# Substitutions in a nanobody against a LysR family regulator

The target is a bacterial LysR family transcriptional regulator, possibly just one domain of it.

Target sequence: MRLRYIELFHAVLSTGSLTGAANLLNISQPAASKALQQAESHLGFPLFSRVRGRLQPTQQALLMRHHIDRIMQEMYDLQRLSANITRPE

Starting nanobody, numbered sequentially rather than by an antibody scheme: QVQLQESGGGLVQAGGSLRLSCAVSGSVSKHYIMDWYRQAPGKQRELVASLQSDGIASYADSVKGRFTITRDNAKNTVYLQMNSLKPEDTAVYYCHAFWYSRGNRPFAKNYWGQGTQVTVSS

This is the structural model for those sequences.
Amino acid sequence: MRLRYIELFHAVLSTGSLTGAANLLNISQPAASKALQQAESHLGFPLFSRVRGRLQPTQQALLMRHHIDRIMQEMYDLQRLSANITRPE
Amino acid sequence: QVQLQESGGGLVQAGGSLRLSCAVSGSVSKHYIMDWYRQAPGKQRELVASLQSDGIASYADSVKGRFTITRDNAKNTVYLQMNSLKPEDTAVYYCHAFWYSRGNRPFAKNYWGQGTQVTVSS
């Protein structure tokens, strides 16, 4: 499990599209698409399915949501801590 | 800062209905998810329903067809309509949201309500 897979899953969930996720993560859409394929290949199951042209999380993805949300929160906290350490008051 | 407060829980007979509300206060970003989780005694907290900012709703298989998540933007409130309730639905229900921070590598901050008890008797 790589952090970039978690970041990508969370970004697609939040924006509803690979293009939106790519923009949010500041990467190209082909890079986002490749990362999603790699994540699903690594996991052995799909994370999203298409519903009316939009990406909807699978049941397997929903089962992982609580842990993914916690990881994203911990990275948020770490990012803020690191910025405060280097920033003068 | 975002604050979430649940209401609408209680005791209900099997087959009955309840509507949970989650009042959202504070500033919200455009890119956010609103969710309902639940936790029964001795079990892990599980996602029940999720509503994306573009209005797409997703449901755990255990509640599909019985529960509906909606949002009233004018009232800044998210609802969970729970129909055909079963004893297995007994749990504390939590409202949850996350927003992305702006930046080069955004991570999401999570917000949780305090929970509301739903008890379904046979």

All structures and effects on binding here are a model's predictions, not measurements.

## Asp35 to Ile and Phe98 to Gln

The binder's Asp35, in CDR1, forms a salt bridge with target Arg65 while sitting near the like charge of target Asp69. Its Phe98, in CDR3, rests against target His10. Where these become Ile and Gln, predicted affinity falls far below that of the starting design.

The model cannot place this mutant reliably. Losing the salt bridge or the aromatic contact could be responsible, and the paired change cannot separate them.

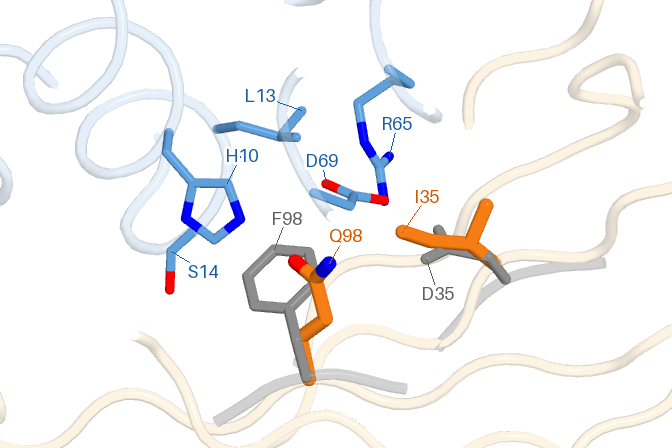
Phe98 to Gln and Asp35 to Ile, laid onto the earlier pose, with old side chains gray, new ones orange, and target His10, Leu13, Ser14, Arg65 and Asp69 blue. Throughout, dashed lines are the polar contacts of just the one model drawn; the discussion ignores those that don't recur across predictions.

## Ile56 to Val

The binder's Ile56, in CDR2, lies against target Arg54. Modeling suggests that, with Val here, the binder retains its affinity.

Val touches target Arg54 and Gln56, so a branched side chain one carbon smaller seems sufficient. The starting design remains the running best.

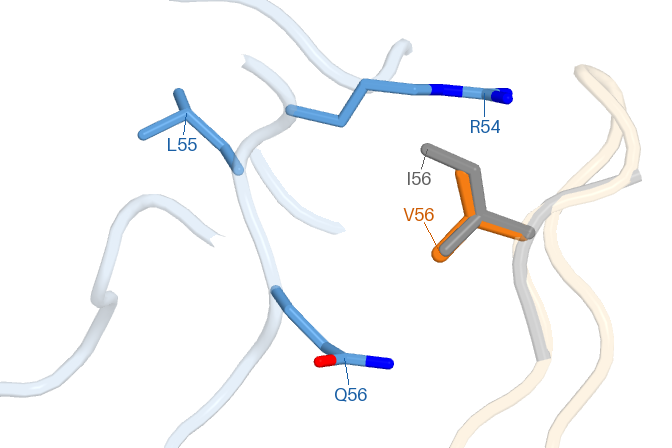
Ile56 to Val beside target Arg54, Leu55 and Gln56.

## Asp35 to Ser and Tyr100 to Phe

This mutant replaces the binder's salt-bridging Asp35 with Ser and its CDR3 Tyr100 with Phe. The tyrosine contacts target His10, Ser14, Leu24 and Met72, and hydrogen bonds to the backbone of target Ala11. Against the running best, the mutant is predicted to bind far more weakly.

No dependable pose emerges. Each substitution removes a group that makes a polar contact, and either loss might matter.

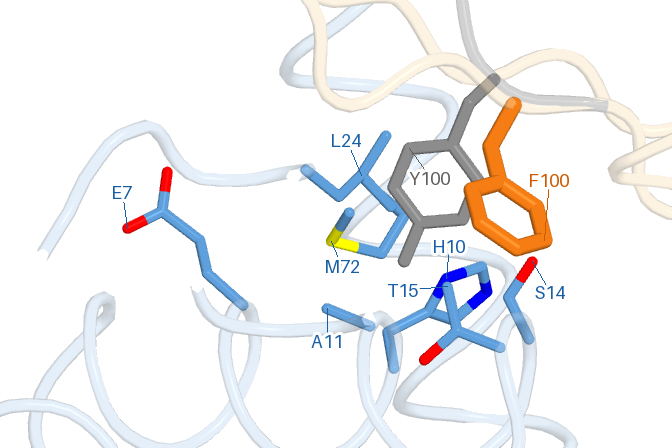
Tyr100 to Phe, laid onto the earlier pose, near target His10, Ala11, Ser14, Leu24 and Met72.

## Gln52 to Tyr

In CDR2, the binder's Gln52 hydrogen bonds to the backbone of target Leu13. Here is the call for Gln52 to Tyr: predicted binding is sharply down.

The complex is too uncertain to show new contacts. A bulky, rigid ring probably cannot reproduce the bond made by the flexible amide.

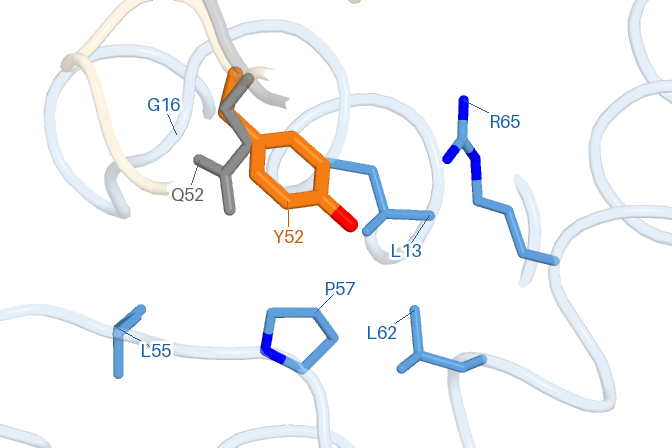
Gln52 to Tyr among target Leu13, Gly16, Leu55, Pro57, Leu62 and Arg65.

## Asp35 to Glu

Asp35 to Glu keeps the binder's negative charge opposite target Arg65 and lengthens the side chain by one carbon. Where this substitution is made, computed affinity drops steeply.

The model finds no convincing pose. Charge alone is apparently insufficient: the longer acid may meet Arg65 poorly or come too near target Asp69.

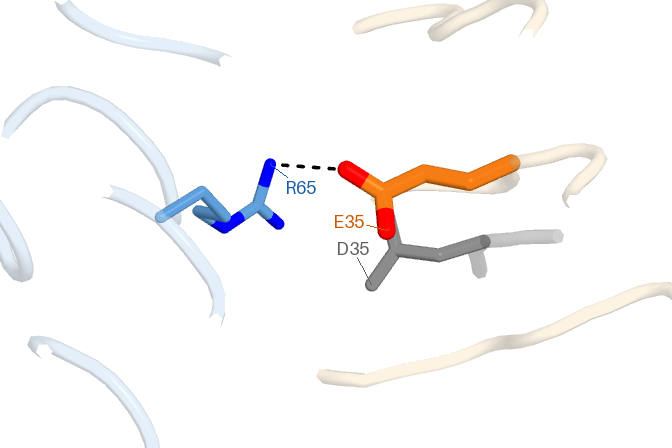
Asp35 to Glu beside target Arg65.

## Phe107 to Tyr

The binder's Phe107, in CDR3, lies against target Glu7, Met72, Met75, Tyr76 and Gln79. Modeling suggests that, with Tyr in its place, the binder gains a great deal of affinity.

The ring keeps most of its neighbors, reaches target Leu3 and hydrogen bonds to target Glu7. Elsewhere, the backbone of binder His31 bonds to target Ser14, and binder Asn104 engages target Tyr76 and Gln79. The added hydroxyl plausibly anchors the loop. This mutant becomes the running best.

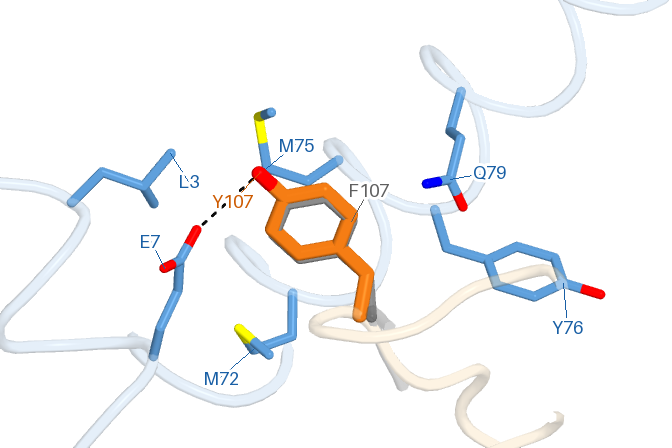
Phe107 to Tyr with target Leu3, Glu7, Met72, Met75, Tyr76 and Gln79.

## Asp54 to Asn and Tyr107 to Ser

The binder's Asp54, in CDR2, forms a salt bridge with target Arg54, and Asn removes its charge. Tyr107 to Ser removes the ring that reaches target Glu7 and its neighbors. Set against the running best, this mutant is predicted to bind tighter.

Neither new residue does much directly: Asn54 grazes target Thr15, Gly16 and Arg54, while Ser107 skims target Tyr76 and Arg80. Binder Phe98 gains contact with target Asp69, and binder Tyr100 gains packing against target Ala11 and Met72, although binder His31 and Tyr37 each lose a hydrogen bond.

A small residue at 107 may let CDR3 settle differently, but neither substitution is tested alone. Both carry forward in the new running best.

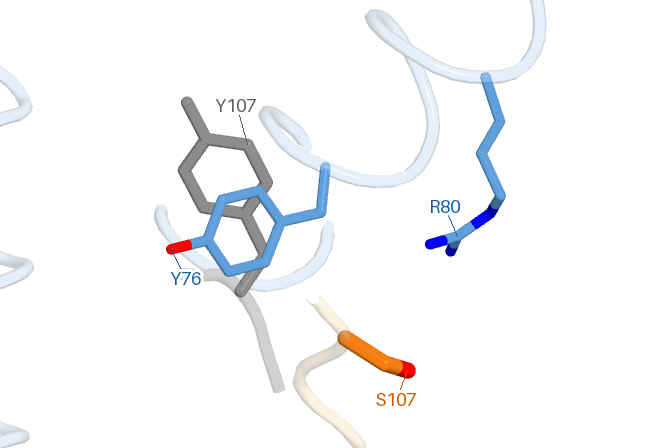
Tyr107 to Ser, with the old binder laid onto the new pose, near target Tyr76 and Arg80.

## Ile56 to Val and Asn104 to Gly

Binder Ile56 now touches target Arg54 and Gln56, while Asn104 in CDR3 has no lasting partner. The call for changing them to Val and Gly: predicted binding is flat.

Val56 keeps only the Gln56 contact, and binder Tyr100 loses a hydrogen bond to target Tyr76. Those losses appear tolerable, but the mutant is not adopted.

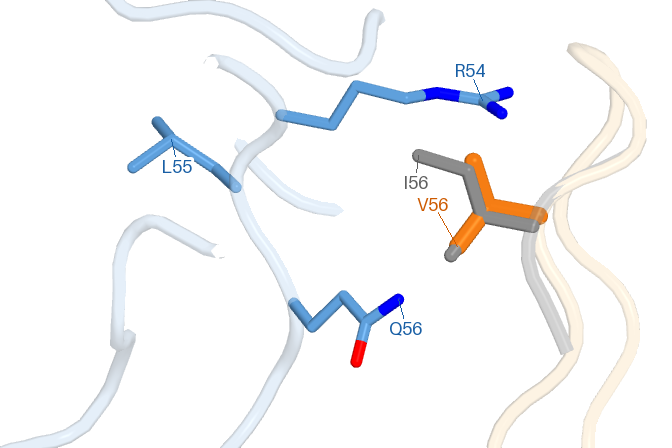
Ile56 to Val near target Arg54, Leu55 and Gln56.

## Asn104 to Gly

Here the binder's Asn104, which makes no stable target contact, changes alone. Where it becomes Gly, modeled affinity is preserved.

Gly finds no partner either, suggesting that this side chain is dispensable in the current loop arrangement. The running best keeps Asn.

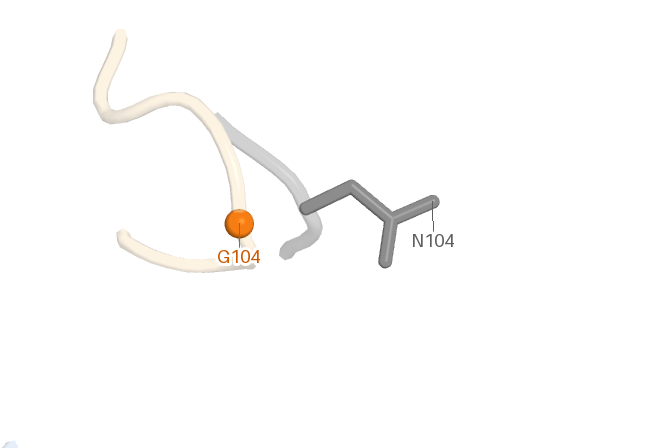
Asn104 to Gly, with no target residue close enough to draw.

## Ile56 to Val in the Asn54, Ser107 background

The binder's Ile56, resting on target Arg54 and Gln56, is now shortened by itself. Modeling suggests that the binder holds its affinity with Val.

Both contacts survive, and the backbone of binder Asn54 gains a hydrogen bond to target Arg54. Ile and Val look interchangeable here, and Ile stays.

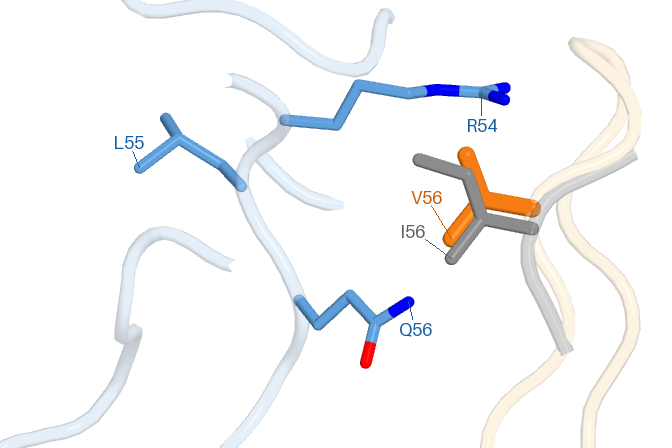
Ile56 to Val alongside target Arg54, Leu55 and Gln56.

## Trp99 to Ala

The binder's Trp99 sits between two interface residues of CDR3 but has no consistent target contact itself. So, the Ala mutant versus the running best: they are expected to bind about equally.

Ala also stays clear of the target. Binder His31 picks up target Ser14, while binder Ala108 loses target Gln73. The large ring seems to add little to the interface, and the running best is unchanged.

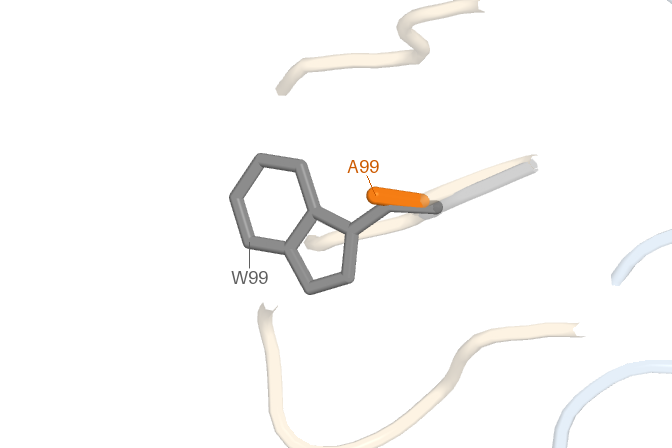
Trp99 to Ala, with no target residue near enough to show.

## Ser29 to Phe and Ser107 to Tyr

Binder Ser29, in CDR1, has no regular target contact, and Ser107 only brushes target Tyr76 and Arg80. The call for replacing them with Phe and Tyr: predicted binding is down.

Phe29 remains unengaged. Tyr107 recovers its broad packing and its bond to target Glu7, but binder Phe98 loses target Asp69, and binder Tyr100 loses its contact with target Ala11 and its bond to target Tyr76. The ring may compete with the loop's newer arrangement, though an effect of Phe29 cannot be excluded.

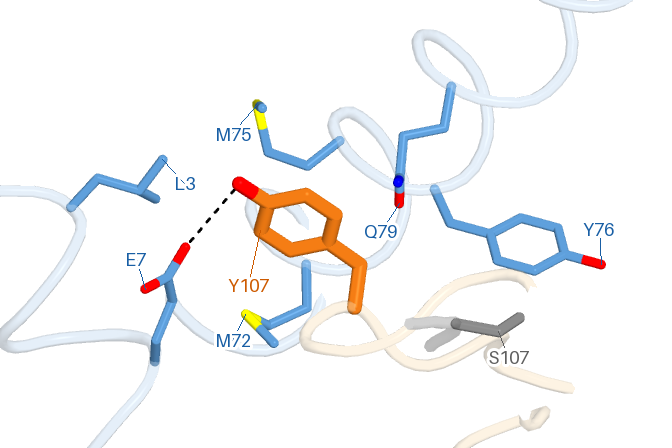
Ser107 to Tyr, with the old binder laid onto the new pose, among target Leu3, Glu7, Met72, Met75, Tyr76 and Gln79.

## Ala108 to Val

The binder's Ala108, in CDR3, nestles against target Met72, Gln73 and Tyr76. Where it becomes Val, computed affinity declines.

Val touches the same residues, but binder Arg102 loses its hydrogen bond to target Tyr76, and binder Asn110 loses its hold on target Asp69. The extra bulk probably pushes neighboring parts of the loop away from the helix.

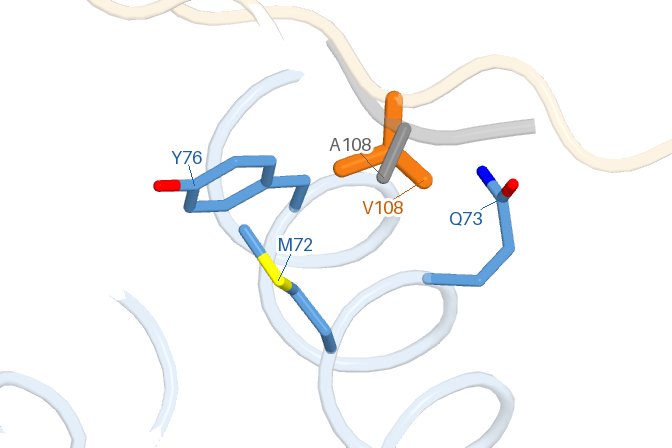
Ala108 to Val against target Met72, Gln73 and Tyr76.

## Asp35 to Glu in the Asn54, Ser107 background

Binder Asp35 still pairs with target Arg65, close to target Asp69. Modeling suggests that, upon Asp35 to Glu, the binder loses much of its affinity.

Again there is no trustworthy pose. The same result in both backgrounds strengthens the inference that the acid's reach matters.

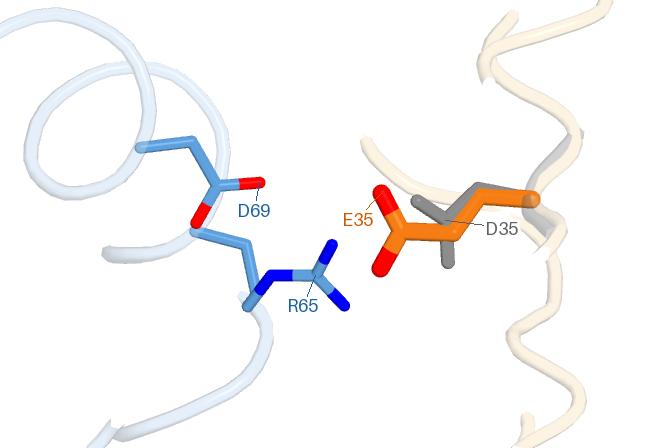
Asp35 to Glu, laid onto the earlier pose, near target Arg65 and Asp69.

## Ser50 to Asp

The binder's Ser50, in CDR2, hydrogen bonds to target Arg65, and Asp puts a negative charge at that spot. Compared with the running best, the mutant is predicted to bind far more weakly.

The model cannot settle on a complex. A second acid beside Arg65 might repel binder Asp35, or be costly to bury where a small hydroxyl fits.

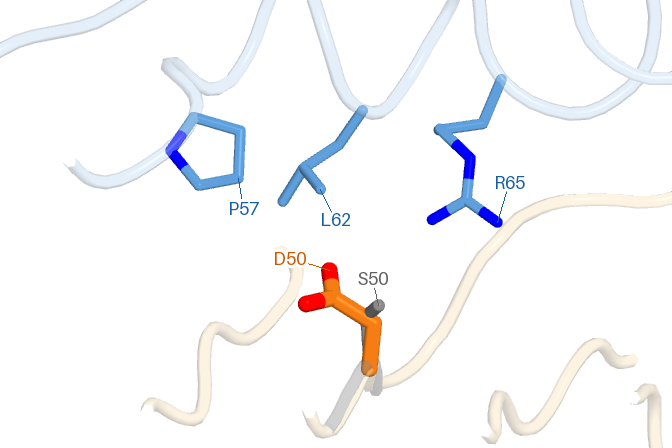
Ser50 to Asp, laid onto the earlier pose, near target Pro57, Leu62 and Arg65.

## Tyr100 to Phe and Ser107 to Tyr

Binder Tyr100 now contacts target His10, Ala11, Leu24, Met72 and Tyr76, hydrogen bonding to the last, while binder Ser107 hardly meets the target. Here is the call for Phe at 100 with Tyr at 107: modeled binding is down.

Phe100 touches just target His10, Ser14 and Leu24. Tyr107 regains target Glu7, but binder Arg102 loses target Leu24 and Tyr76, and the backbone of binder Pro106 loses its bond to target Arg80. This again fits a ring at 107 disturbing the loop, although the missing hydroxyl at 100 may contribute.

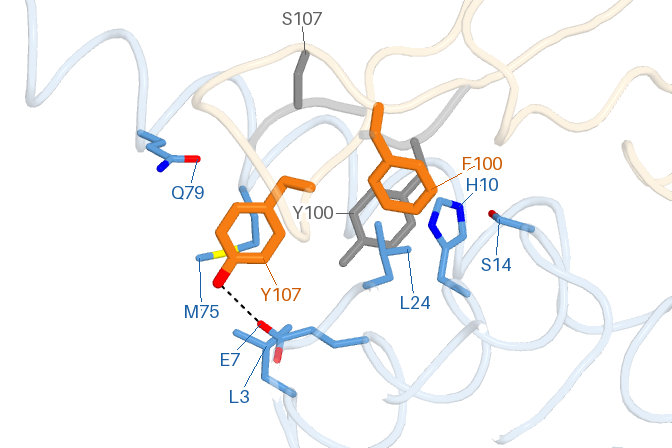
Tyr100 to Phe and Ser107 to Tyr with target Leu3, Glu7, His10, Ser14, Leu24, Met75 and Gln79.

## Ile56 to Met and Tyr100 to Gly

Binder Ile56 lies on the target strand at Arg54 and Gln56, and binder Tyr100 spans the target helices around His10 and Met72. Where they become Met and Gly, predicted affinity plunges.

No reliable placement is found. Removing such a well-connected ring is the likelier cause, but Met56 is not tested separately.

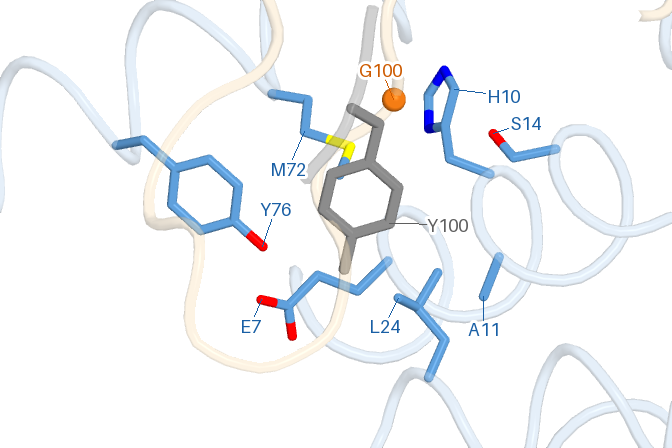
Tyr100 to Gly, laid onto the earlier pose, near target His10, Ala11, Leu24, Met72 and Tyr76.

## Ile33 to Gly and Asn54 to Lys

Binder Ile33, in CDR1, leans on target Leu13, and binder Asn54 lightly touches target Thr15, Gly16 and Arg54. Modeling suggests that, with Gly and Lys at these positions, the binder loses a great deal of affinity.

Gly33 makes no lasting contact, and Lys54 only grazes target Thr15, Gly16 and Ser17. Binder Phe98 shifts from target His10 and Asp69 to Arg65. Lost hydrophobic packing, a positive charge near target Arg54, or both could explain the result.

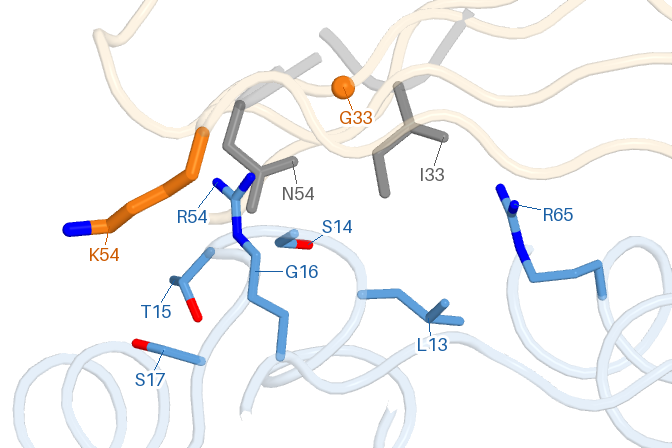
Asn54 to Lys and Ile33 to Gly near target Leu13, Thr15, Gly16, Ser17 and Arg54.

## Asn54 to Leu and Tyr100 to Lys

Leu replaces the binder's lightly engaged Asn54, and Lys replaces the Tyr100 ring that sits among target His10, Leu24, Met72 and Tyr76. So, this mutant versus the running best: it is expected to bind far more weakly.

Its pose is too uncertain to interpret. A charged, flexible chain is probably a poor substitute for a ring on this largely nonpolar patch, though Leu54 may share the blame.

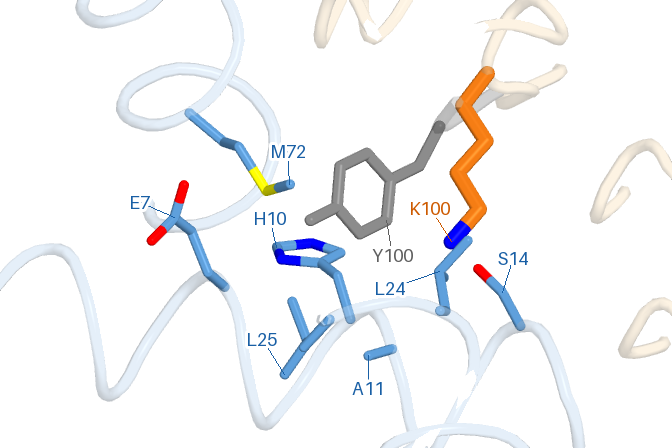
Tyr100 to Lys, laid onto the earlier pose, near target Glu7, His10, Ala11, Leu24 and Met72.

## What this target wants from a binder

The best design overall carries Asp54 to Asn and Phe107 to Ser, the latter reached by way of Tyr. It is predicted to bind far better than the start, with a confidently modeled interface.

Final sequence: QVQLQESGGGLVQAGGSLRLSCAVSGSVSKHYIMDWYRQAPGKQRELVASLQSNGIASYADSVKGRFTITRDNAKNTVYLQMNSLKPEDTAVYYCHAFWYSRGNRPSAKNYWGQGTQVTVSS

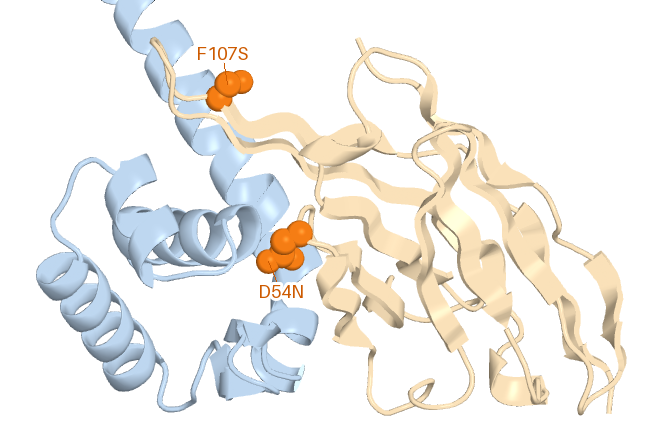
The final complex, with the target pale blue, the binder pale orange and side chains that differ from the start as orange spheres.

Around target Arg65, the predictions favor a short acid at binder position 35 and a small, neutral hydroxyl at 50. At target Leu13, they favor keeping the binder's Gln52 amide and probably its hydrophobic Ile33. Binder position 56 accepts Ile or Val against the target strand. The framework also contributes, with Tyr37, Leu47, Asp61 and Trp112 meeting the target helix from Gln59 to His66, though these positions are untested.

In CDR3, the predictions favor Tyr100 between the target helices and a small Ala108, with Phe98, Arg102 and Asn110 supplying further contacts. At binder position 107, Tyr beats Phe, yet Ser together with Asn54 does better still, apparently because the fit of the whole loop outweighs one residue's contacts. The binder's side chains at 99 and 104 seem to matter little.

The substitutions to avoid, by these predictions, are a longer acid at 35, an added acid at 50, Tyr at 52 and extra bulk at 108. Paired changes also argue, less directly, against removing the charge at 35, stripping the side chain at 33, replacing Tyr100, or restoring a ring at 107 once Asn54 and Ser107 are in place.